Antibody mutations at the interface with a Rhizobiaceae MerR-type protein

The starting design is an antibody Fv that sits on a mostly helical face of an HTH merR-type domain-containing protein from Rhizobiaceae. All structures and binding effects described here are computed, and none has been measured in a laboratory.

Target, possibly one domain of the full protein: MSLTTAFIAELIRAANETDKLSPYEISRLLDRSIDTIRDMRRQTGIAGSHRSRDVVIDLQVASARARGLSAAEIRDVLLDAADIIRTLKIVLDGKE

Starting design: VH: QITLKESGPTLVKPTQTLTLTCTFSGFELISVLFPISWIRQPPGKALEWLASIDVYDDKFYNPSLKSRLTVTKDTSKNQVVLTMTNMDPVDTATYYCARRDRGTFDYWGQGTLVTVSS VL: DIQMTQSPSSLSTSVGDRVTITCRASQDISNFLAWYQQKPGKAPKLLIYDADKLQSGVASRFSGSGSGTDFTFTISSLQPEDVATYFCQQRYTESPTFGQGTKLEIK

The two are predicted to dock like this:
């Protein structure tokens, strides 16, 4: 299992267990998501897949404000991150 | 079976740099939430978290000590290394490595006592 | 930094007695608190996580309660092997901090 596939699974599990995550743990997951998206965009973005830019801003805001988010908001943002990374991974794997 | 073990010098002179190695087995670093951590305990005093490192090489440091600490890893050897500069007698403590799981420390090494003395 | 303050600093009581130790956080940490047991010369052992959840393999006489800033650790009936120092730990922030400890002895 690749580290990216393992991280997507981690995000989905965290989204289903939001009440067990401290604010700092939520921020760590979102910050790692942002880094992962940026890395994958560099690998695929020259090929023309750019729809994810506004979502990164949303992830940055959520990470900075994790203490003030509801459980539902946290779940949604973690699932959004997982979906974007999964989509980028499909694009990247398709180039192989 | 999960194990962690600290190794390194037991006596260090003031101003010297301490380097400690944690060798672990029975688990893999696979999560941003389950990092290997360094924690110390001066004799008779509270535990103090020093640093953590995860599978993605993200590093976290106790802010009061950050300028003196470096944590690195060698995944191929299952090792995490702590470096602490400018040691002082107040840094005399037992140094532990531990696995952090759901924000708590579920597996600990046996610890190594480091004495800082002229 | 979140300061964790334990009470009492030491406690001496009899086998079979109920033991109560408290921990206060300098700010609201929800239920993100753990309790550890440490015997002399040994690494800490995790007993309770998330304020009230018993770690696997830990005896049921140990329990925890509380949320926010005030937390309680209880041994329902003290056993000789429970002689140790007990610590609380917050996991609310990136920088976990520990209580100063409560040394438990038998009369």
């Amino acid at each position: 299992m690749s580290l990216t596939t393992a991280f997507i699974a981690e995000l989905i599990r965290a989204a289903n267990e939001t009440d067990k995550l401290s604010p700092y743990e939520i921020s760590r997951l979102l910050d790692r998501s942002i880094d992962t998206i940026r890395d994958m965009r560099r690998q695929t973005g020259i090929a023309g897949s750019h729809r994810s830019r506004d979502v990164v801003i949303d992830l940055q805001v959520a990470s900075a404000r994790a203490r003030g988010l509801s459980a539902a908001e946290i779940r949604d943002v973690l699932l959004d991150a997982a979906d974007i990374i999964r989509t980028l991974k499909i694009v990247l794997d398709g180039k192989e | 079976q999960i194990t962690l073990k600290e190794s390194g010098p037991t006596l260090v002179k003031p101003t010297q740099t301490l380097t400690l190695t944690c060798t672990f087995s029975g688990f893999e670093l696979i999560s941003v939430l389950f990092p290997i951590s360094w924690i110390r305990q001066p004799p008779g005093k509270a535990l103090e978290w020093l640093a953590s490192i995860d599978v993605y090489d993200d590093k976290f440091y106790n802010p009061s000590l950050k300028s003196r600490l470096t944590v690195t890893k060698d995944t191929s050897k299952n090792q995490v290394v702590l470096t602490m500069t400018n040691m002082d007698p107040v840094d005399t403590a037992t140094y532990y490595c531990a696995r952090r799981d759901r924000g708590t420390f579920d597996y600990w090494g046996q610890g190594t006592l480091v004495t800082v003395s002229s | 930094d979140i300061q964790m303050t334990q009470s009492p600093s030491s406690l001496s009581t009899s086998v079979g007695d109920r033991v109560t130790i408290t921990c206060r956080a300098s700010q609201d940490i929800s239920n993100f608190l753990a309790w550890y047991q440490q015997k002399p010369g040994k690494a800490p052992k995790l007993l309770i996580y998330d304020a009230d959840k018993l770690q696997s393999g830990v005896a049921s006489r140990f329990s925890g309660s509380g949320s926010g800033t005030d937390f309680t650790f209880t041994i329902s009936s003290l056993q000789p092997e429970d002689v140790a120092t007990y610590f609380c730990q917050q996991r609310y922030t990136e920088s976990p901090t520990f209580g100063q400890g409560t040394k438990l002895e038998i009369k």

Binder residues carry H: for the heavy chain or L: for the light chain, and target residues have no prefix. Numbering is sequential along each chain.

In CDR-H1, H:Ser31 hydrogen-bonds to Glu10, H:Val32 rests against Phe7, Leu29 and Arg32, and H:Leu33 meets Glu25 and Leu29. CDR-H2 covers Leu3 and forms salt bridges with Arg28 and Arg32. The light chain lies along the stretch from Lys20 to Glu25. Each design is built on the best one so far, the incumbent, and compared with it.

1. H:S31L replaces the serine that hydrogen-bonds to Glu10. The design ranks far worse, and the start remains the incumbent. No reliable pose emerges, so the cause is uncertain. Leucine cannot make the hydroxyl's bond, and the loop as it stands may accommodate its bulk poorly.

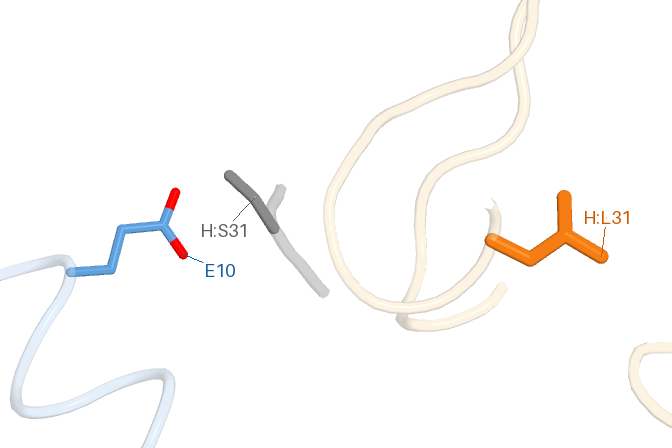
H:S31L near Glu10, laid onto the earlier design's pose, with the old side chain in gray, the new one in orange and the target in blue. Dashes in these pictures mark polar contacts in a single prediction; a bond that most other predictions lack is treated as absent in the text.

2. H:D54E lengthens the acid paired with Arg28, while L:T93N changes a residue that grazes Tyr24. Computed binding goes down sharply, and both are dropped. The binder cannot be placed with confidence. The salt bridge may need aspartate's shorter reach, but the two mutations cannot be judged separately.

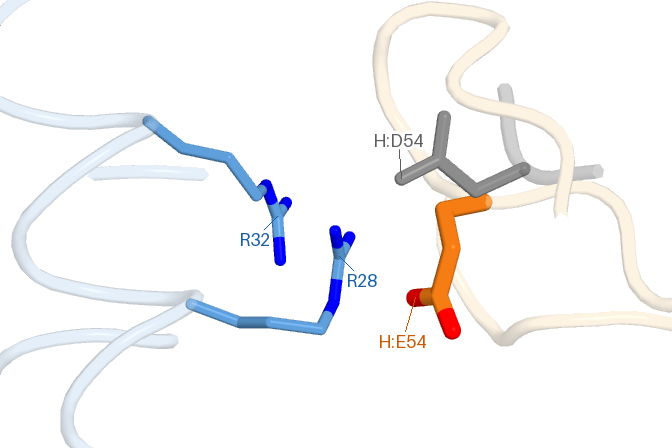
H:D54E with Arg28 and Arg32.

3. H:L33R puts a charge where leucine touches Glu25 and Leu29, and L:Q27L alters a site with no lasting target contact. Predicted binding is essentially unchanged, so the incumbent stays. H:Arg33 lies against Glu10, near the like-charged Arg13, and L:Leu27 stays out of contact. Two hydrogen bonds to Glu10 and one to Ser22 disappear, perhaps offset by the arginine's attraction to Glu10.

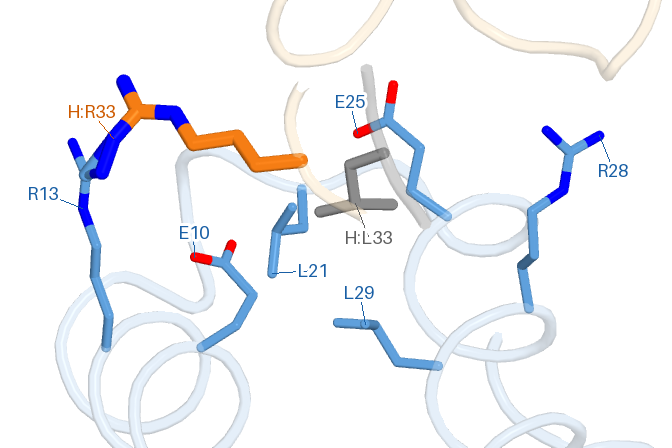
H:L33R among Glu10, Arg13, Glu25 and Leu29.

4. H:V32D changes the valine that contacts Phe7, Leu29 and Arg32 and bonds through its backbone to Glu10 and Arg28. Alongside it, L:Y92Q removes a ring from Pro23. This design ranks far worse and is discarded. H:Asp32 holds no stable contact, L:Gln92 only skims the target, and the neighboring H:Ser31 and H:Leu33 lose their partners as the pose shifts. The cost of burying a carboxylate beside hydrophobic residues is a plausible cause, though the lost ring may contribute.

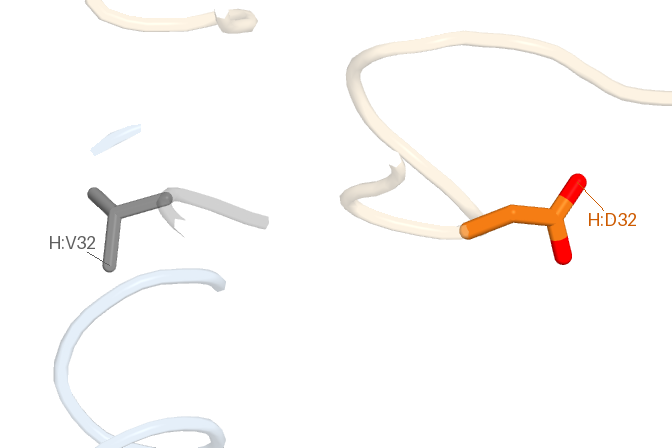
H:V32D, with the old binder laid onto the new pose and no target residue drawn.

5. H:P35L replaces a proline that only brushes Arg28. Predicted binding is improved, and this design becomes the incumbent. H:Leu35 packs against Arg28, although H:Tyr56 loses its packing with Leu3. Leucine probably helps by reaching farther toward the arginine, whose long side chain offers a packing surface as well as a charge.

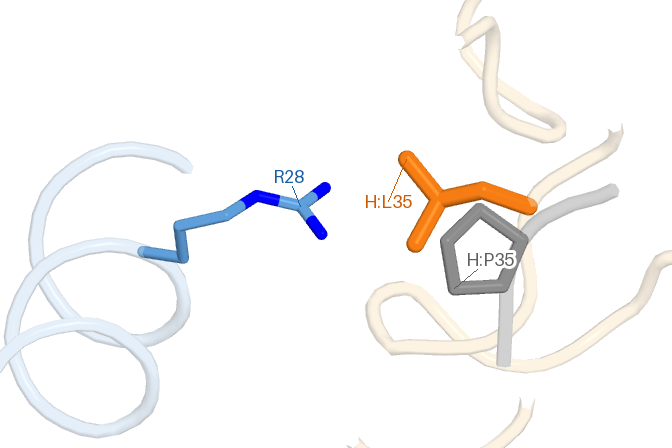
H:P35L beside Arg28.

6. H:Y56A removes the aromatic ring lying against Arg32. Predicted binding is greatly reduced, so tyrosine is retained. Alanine still touches Arg32, but the salt bridge from H:Asp58 is lost, as are CDR-H1 contacts with Leu29 and Glu25. The ring appears to support the fit well beyond its own contact.

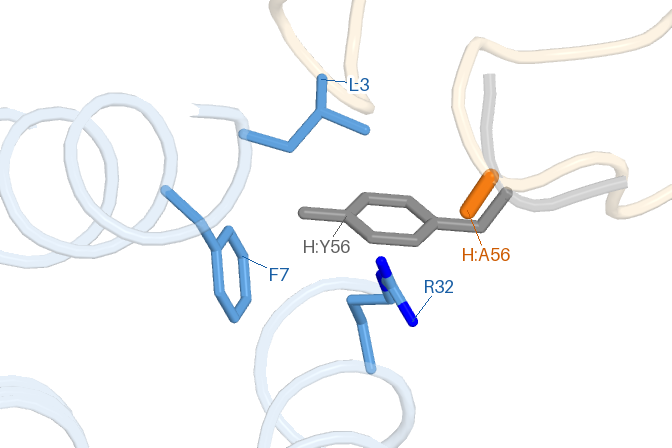
H:Y56A with Leu3, Phe7 and Arg32.

7. H:V32L enlarges a residue that now touches Leu29 and Arg32, with backbone bonds to Glu10 and Arg28. The design ranks about the same and is not adopted. Leucine keeps these contacts and adds packing with Arg28, while H:Leu33 loses Leu29. The gain and the loss may cancel.

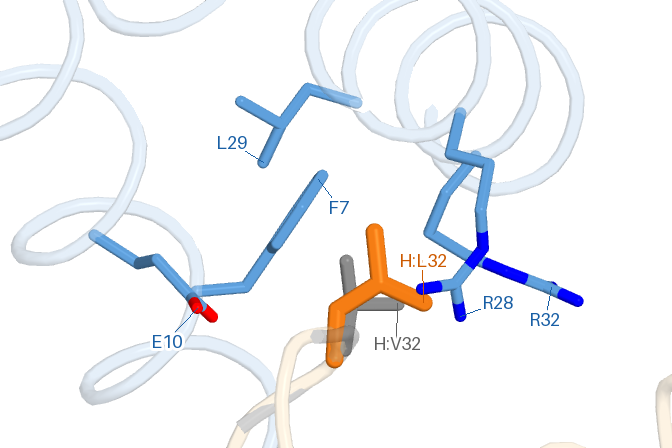
H:V32L among Phe7, Glu10, Arg28, Leu29 and Arg32.

8. H:R100A trims a CDR-H3 arginine in marginal contact with Tyr24. Computed binding goes up, and the mutation is carried forward. Alanine makes no persistent contact itself. Elsewhere, H:Arg102 gains Leu21, H:Leu33 trades Glu25 for Glu10, and H:Val32 loses Leu29 and its bond to Glu10. These exchanges do not clearly explain the gain, but removing a bulky, charged side chain may let the loops settle differently.

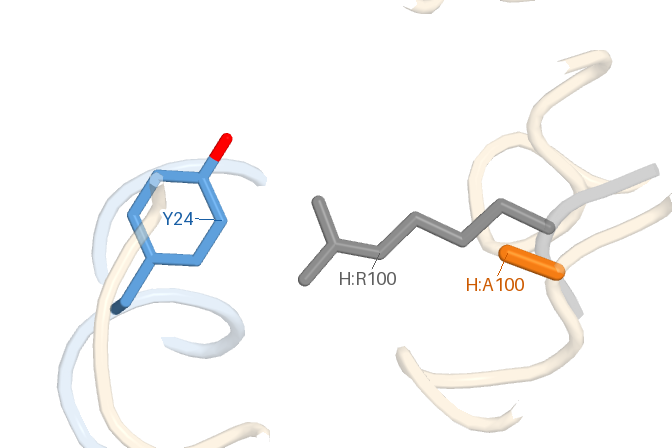
H:R100A near Tyr24.

9. H:S31L and H:V32L are now combined. In the incumbent, the serine bonds to Glu10, and the valine touches Phe7 and bonds through its backbone to Arg28. The pair ranks better and gives the new incumbent. H:Leu31 lies against Glu10, and H:Leu32 contacts Phe7, Arg28, Leu29 and Arg32. The backbones of H:Leu32 and H:Leu33 bond to Glu10, and H:Ile30 gains Leu3 and Ala6, though H:Leu35 no longer packs against Arg28. Backbone bonds may thus stand in for the serine hydroxyl. Neither mutation helps alone in designs 1 and 7, so the benefit probably depends on their pairing, on the mutations adopted since, or on both.

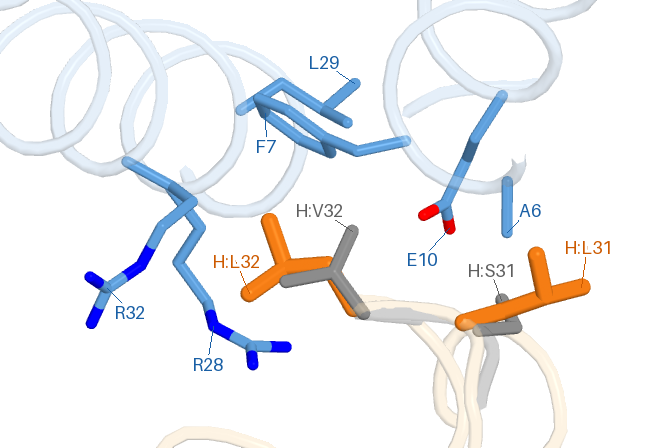
H:S31L and H:V32L with Ala6, Phe7, Glu10, Arg28, Leu29 and Arg32.

10. H:L32Y places a ring at the site bounded by Phe7, Arg28, Leu29 and Arg32. H:R102K swaps the arginine that pairs with Glu17 near Arg13. Computed binding goes down steeply, and neither is kept. Tyrosine retains leucine's contacts and adds a bond to the Arg28 backbone, while lysine keeps the salt bridge and touches Leu21. However, H:Ile30 loses Leu3 and Ala6. The ring may displace the loop, although a cost from lysine cannot be excluded.

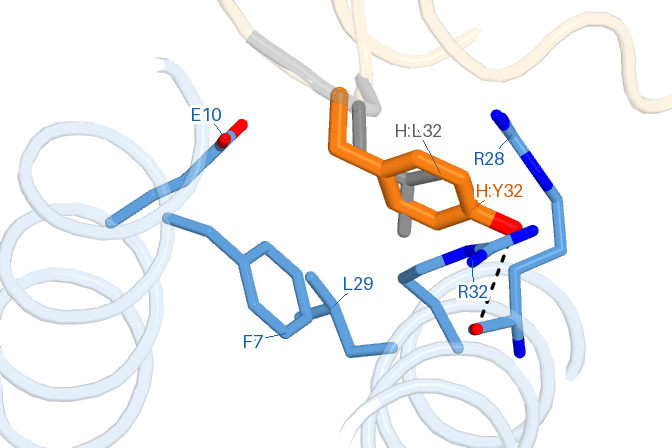
H:L32Y among Phe7, Glu10, Arg28, Leu29 and Arg32.

11. H:D58E extends the acid that forms a salt bridge with Arg32. The ranking hardly moves, and the incumbent stands. Glutamate makes only glancing contact with Arg32, which suggests that this bridge contributes little overall.

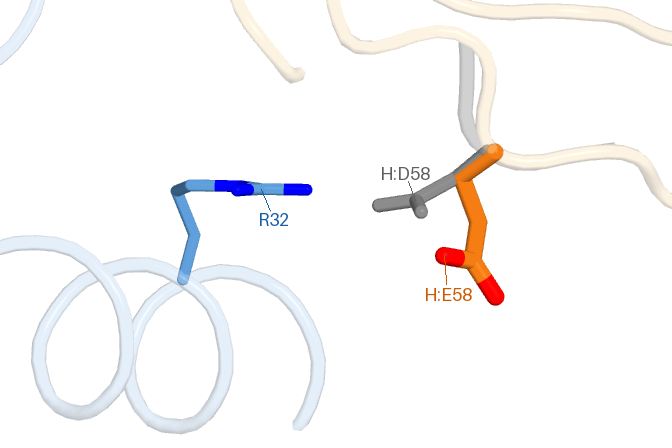
H:D58E beside Arg32.

12. H:I30T changes the isoleucine on Leu3 and Ala6, and L:F32H changes the ring on Leu21 and Ser22. Predicted binding is reduced, and both are set aside. Histidine keeps the ring's contacts and the H:Gly103 backbone gains a bond to Glu25, but threonine scarcely reaches Leu3 and Ala6. Lost hydrophobic packing is a likely cause, though the pair leaves each mutation's share unresolved.

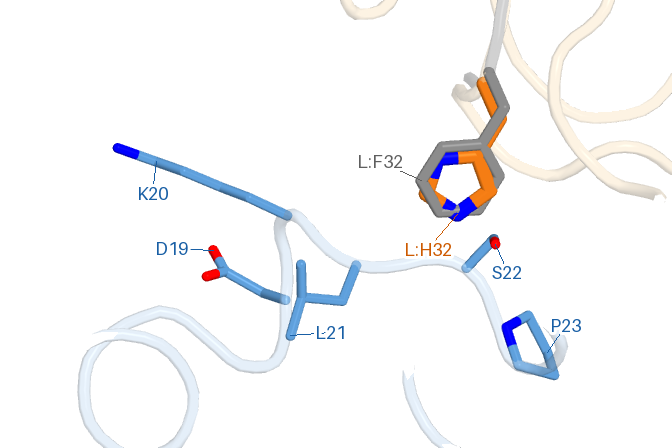
L:F32H with the target stretch from Asp19 to Pro23.

13. H:L32W puts tryptophan where leucine meets Phe7, Arg28, Leu29 and Arg32. The result ranks far worse, so leucine stays. Tryptophan touches the same residues, but the backbone bond to Arg28 is gone and H:Leu33 loses Glu25 and Leu29. As with tyrosine, a large ring seems to fit here only at a neighbor's expense.

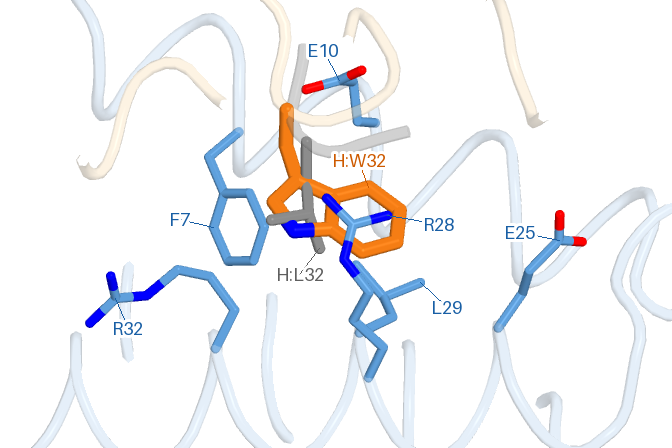
H:L32W with Phe7, Glu10, Glu25, Arg28, Leu29 and Arg32.

14. H:R102L removes a positive charge that pairs with Glu17 but also lies near Arg13. Computed binding goes down, and arginine is kept. Leucine only grazes Lys20, Leu21 and Glu25. The salt bridge is apparently worth more than any relief from repulsion by Arg13.

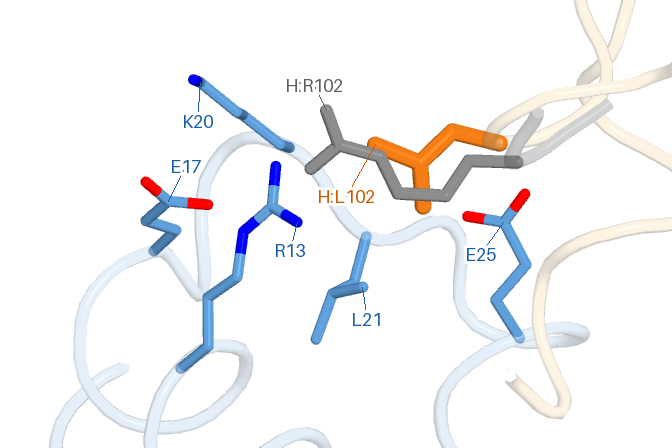
H:R102L among Arg13, Glu17, Lys20, Leu21 and Glu25.

15. H:D58N replaces the acid paired with Arg32 by a neutral amide. Predicted binding is about unchanged, leaving the incumbent in place. Asparagine has no sustained target contact. Together with design 11, this suggests a dispensable bridge, perhaps because water solvates the two charges about as well.

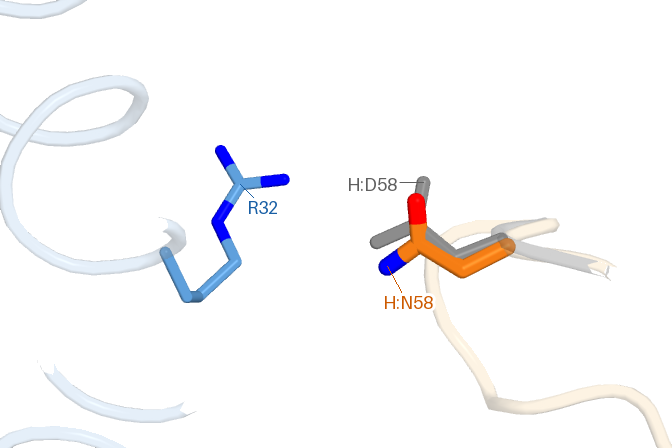
H:D58N near Arg32.

16. L:R91N shortens a residue that bonds to the Lys20 backbone and pairs with Glu25. The design ranks roughly level with the incumbent and is not carried forward. Asparagine merely brushes Ser22. New hydrogen bonds, from the H:Gly103 backbone to Glu25 and from L:Tyr92 to Arg67, may compensate.

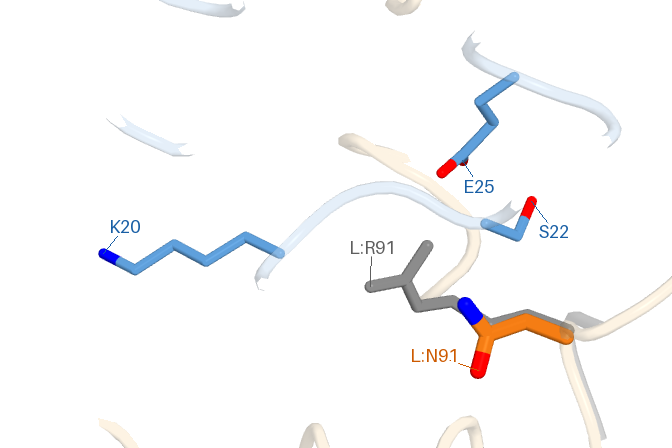
L:R91N with Lys20, Ser22 and Glu25.

17. L:E94P substitutes proline for the glutamate resting on Tyr24. Computed binding holds about steady, and the incumbent is retained. Proline also rests on Tyr24, so this contact seems not to require a charge.

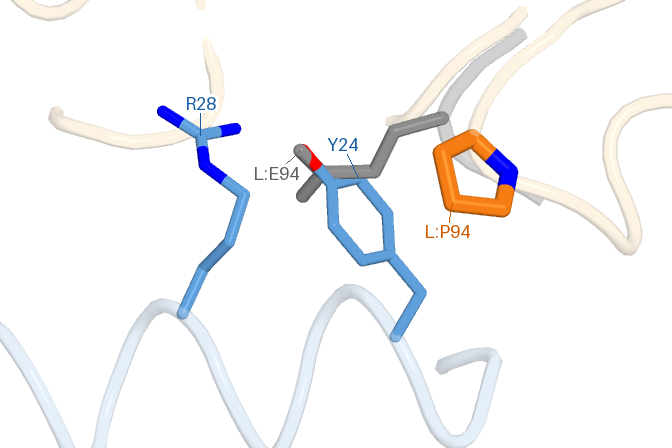
L:E94P with Tyr24 and Arg28.

The best overall is design 9, which carries H:S31L, H:V32L, H:P35L and H:R100A. It ranks far better than the start, and its interface is predicted with confidence.

Final design: VH: QITLKESGPTLVKPTQTLTLTCTFSGFELILLLFLISWIRQPPGKALEWLASIDVYDDKFYNPSLKSRLTVTKDTSKNQVVLTMTNMDPVDTATYYCARADRGTFDYWGQGTLVTVSS VL: DIQMTQSPSSLSTSVGDRVTITCRASQDISNFLAWYQQKPGKAPKLLIYDADKLQSGVASRFSGSGSGTDFTFTISSLQPEDVATYFCQQRYTESPTFGQGTKLEIK

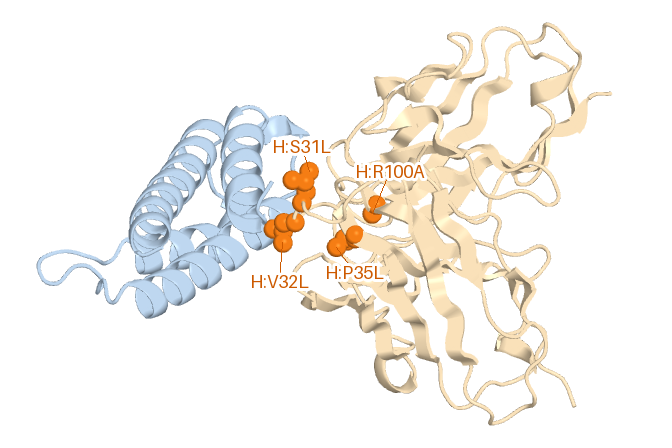
The final complex, with the target in pale blue, the binder in pale orange and the side chains that differ from the start as orange spheres.

Against this target, the predictions favor an aliphatic CDR-H1. H:Ile30 covers Leu3 and Ala6, H:Leu31 lies on Glu10, H:Leu32 fits among Phe7, Arg28, Leu29 and Arg32, and H:Leu33 meets Glu25 and Leu29, while the loop's backbone supplies hydrogen bonds to Glu10. They also favor leucine over proline at H:35, alanine over arginine at H:100, a tyrosine ring at H:56 against Arg32, and a positive charge at H:102 facing Glu17. Aspartate at H:54, paired with Arg28, appears worth keeping, although that evidence comes from a double mutation.

There is more freedom at H:58, L:91 and L:94, where the substitutions tried leave predicted binding about the same. The changes to avoid are a large ring or an acid at H:32, truncation of H:Tyr56, loss of the charge at H:102 and possibly a small polar residue at H:30, bearing in mind that several of these are tested only in pairs. Leucine at H:31 is favored only in the later setting that includes H:Leu32, so those two positions are best chosen together.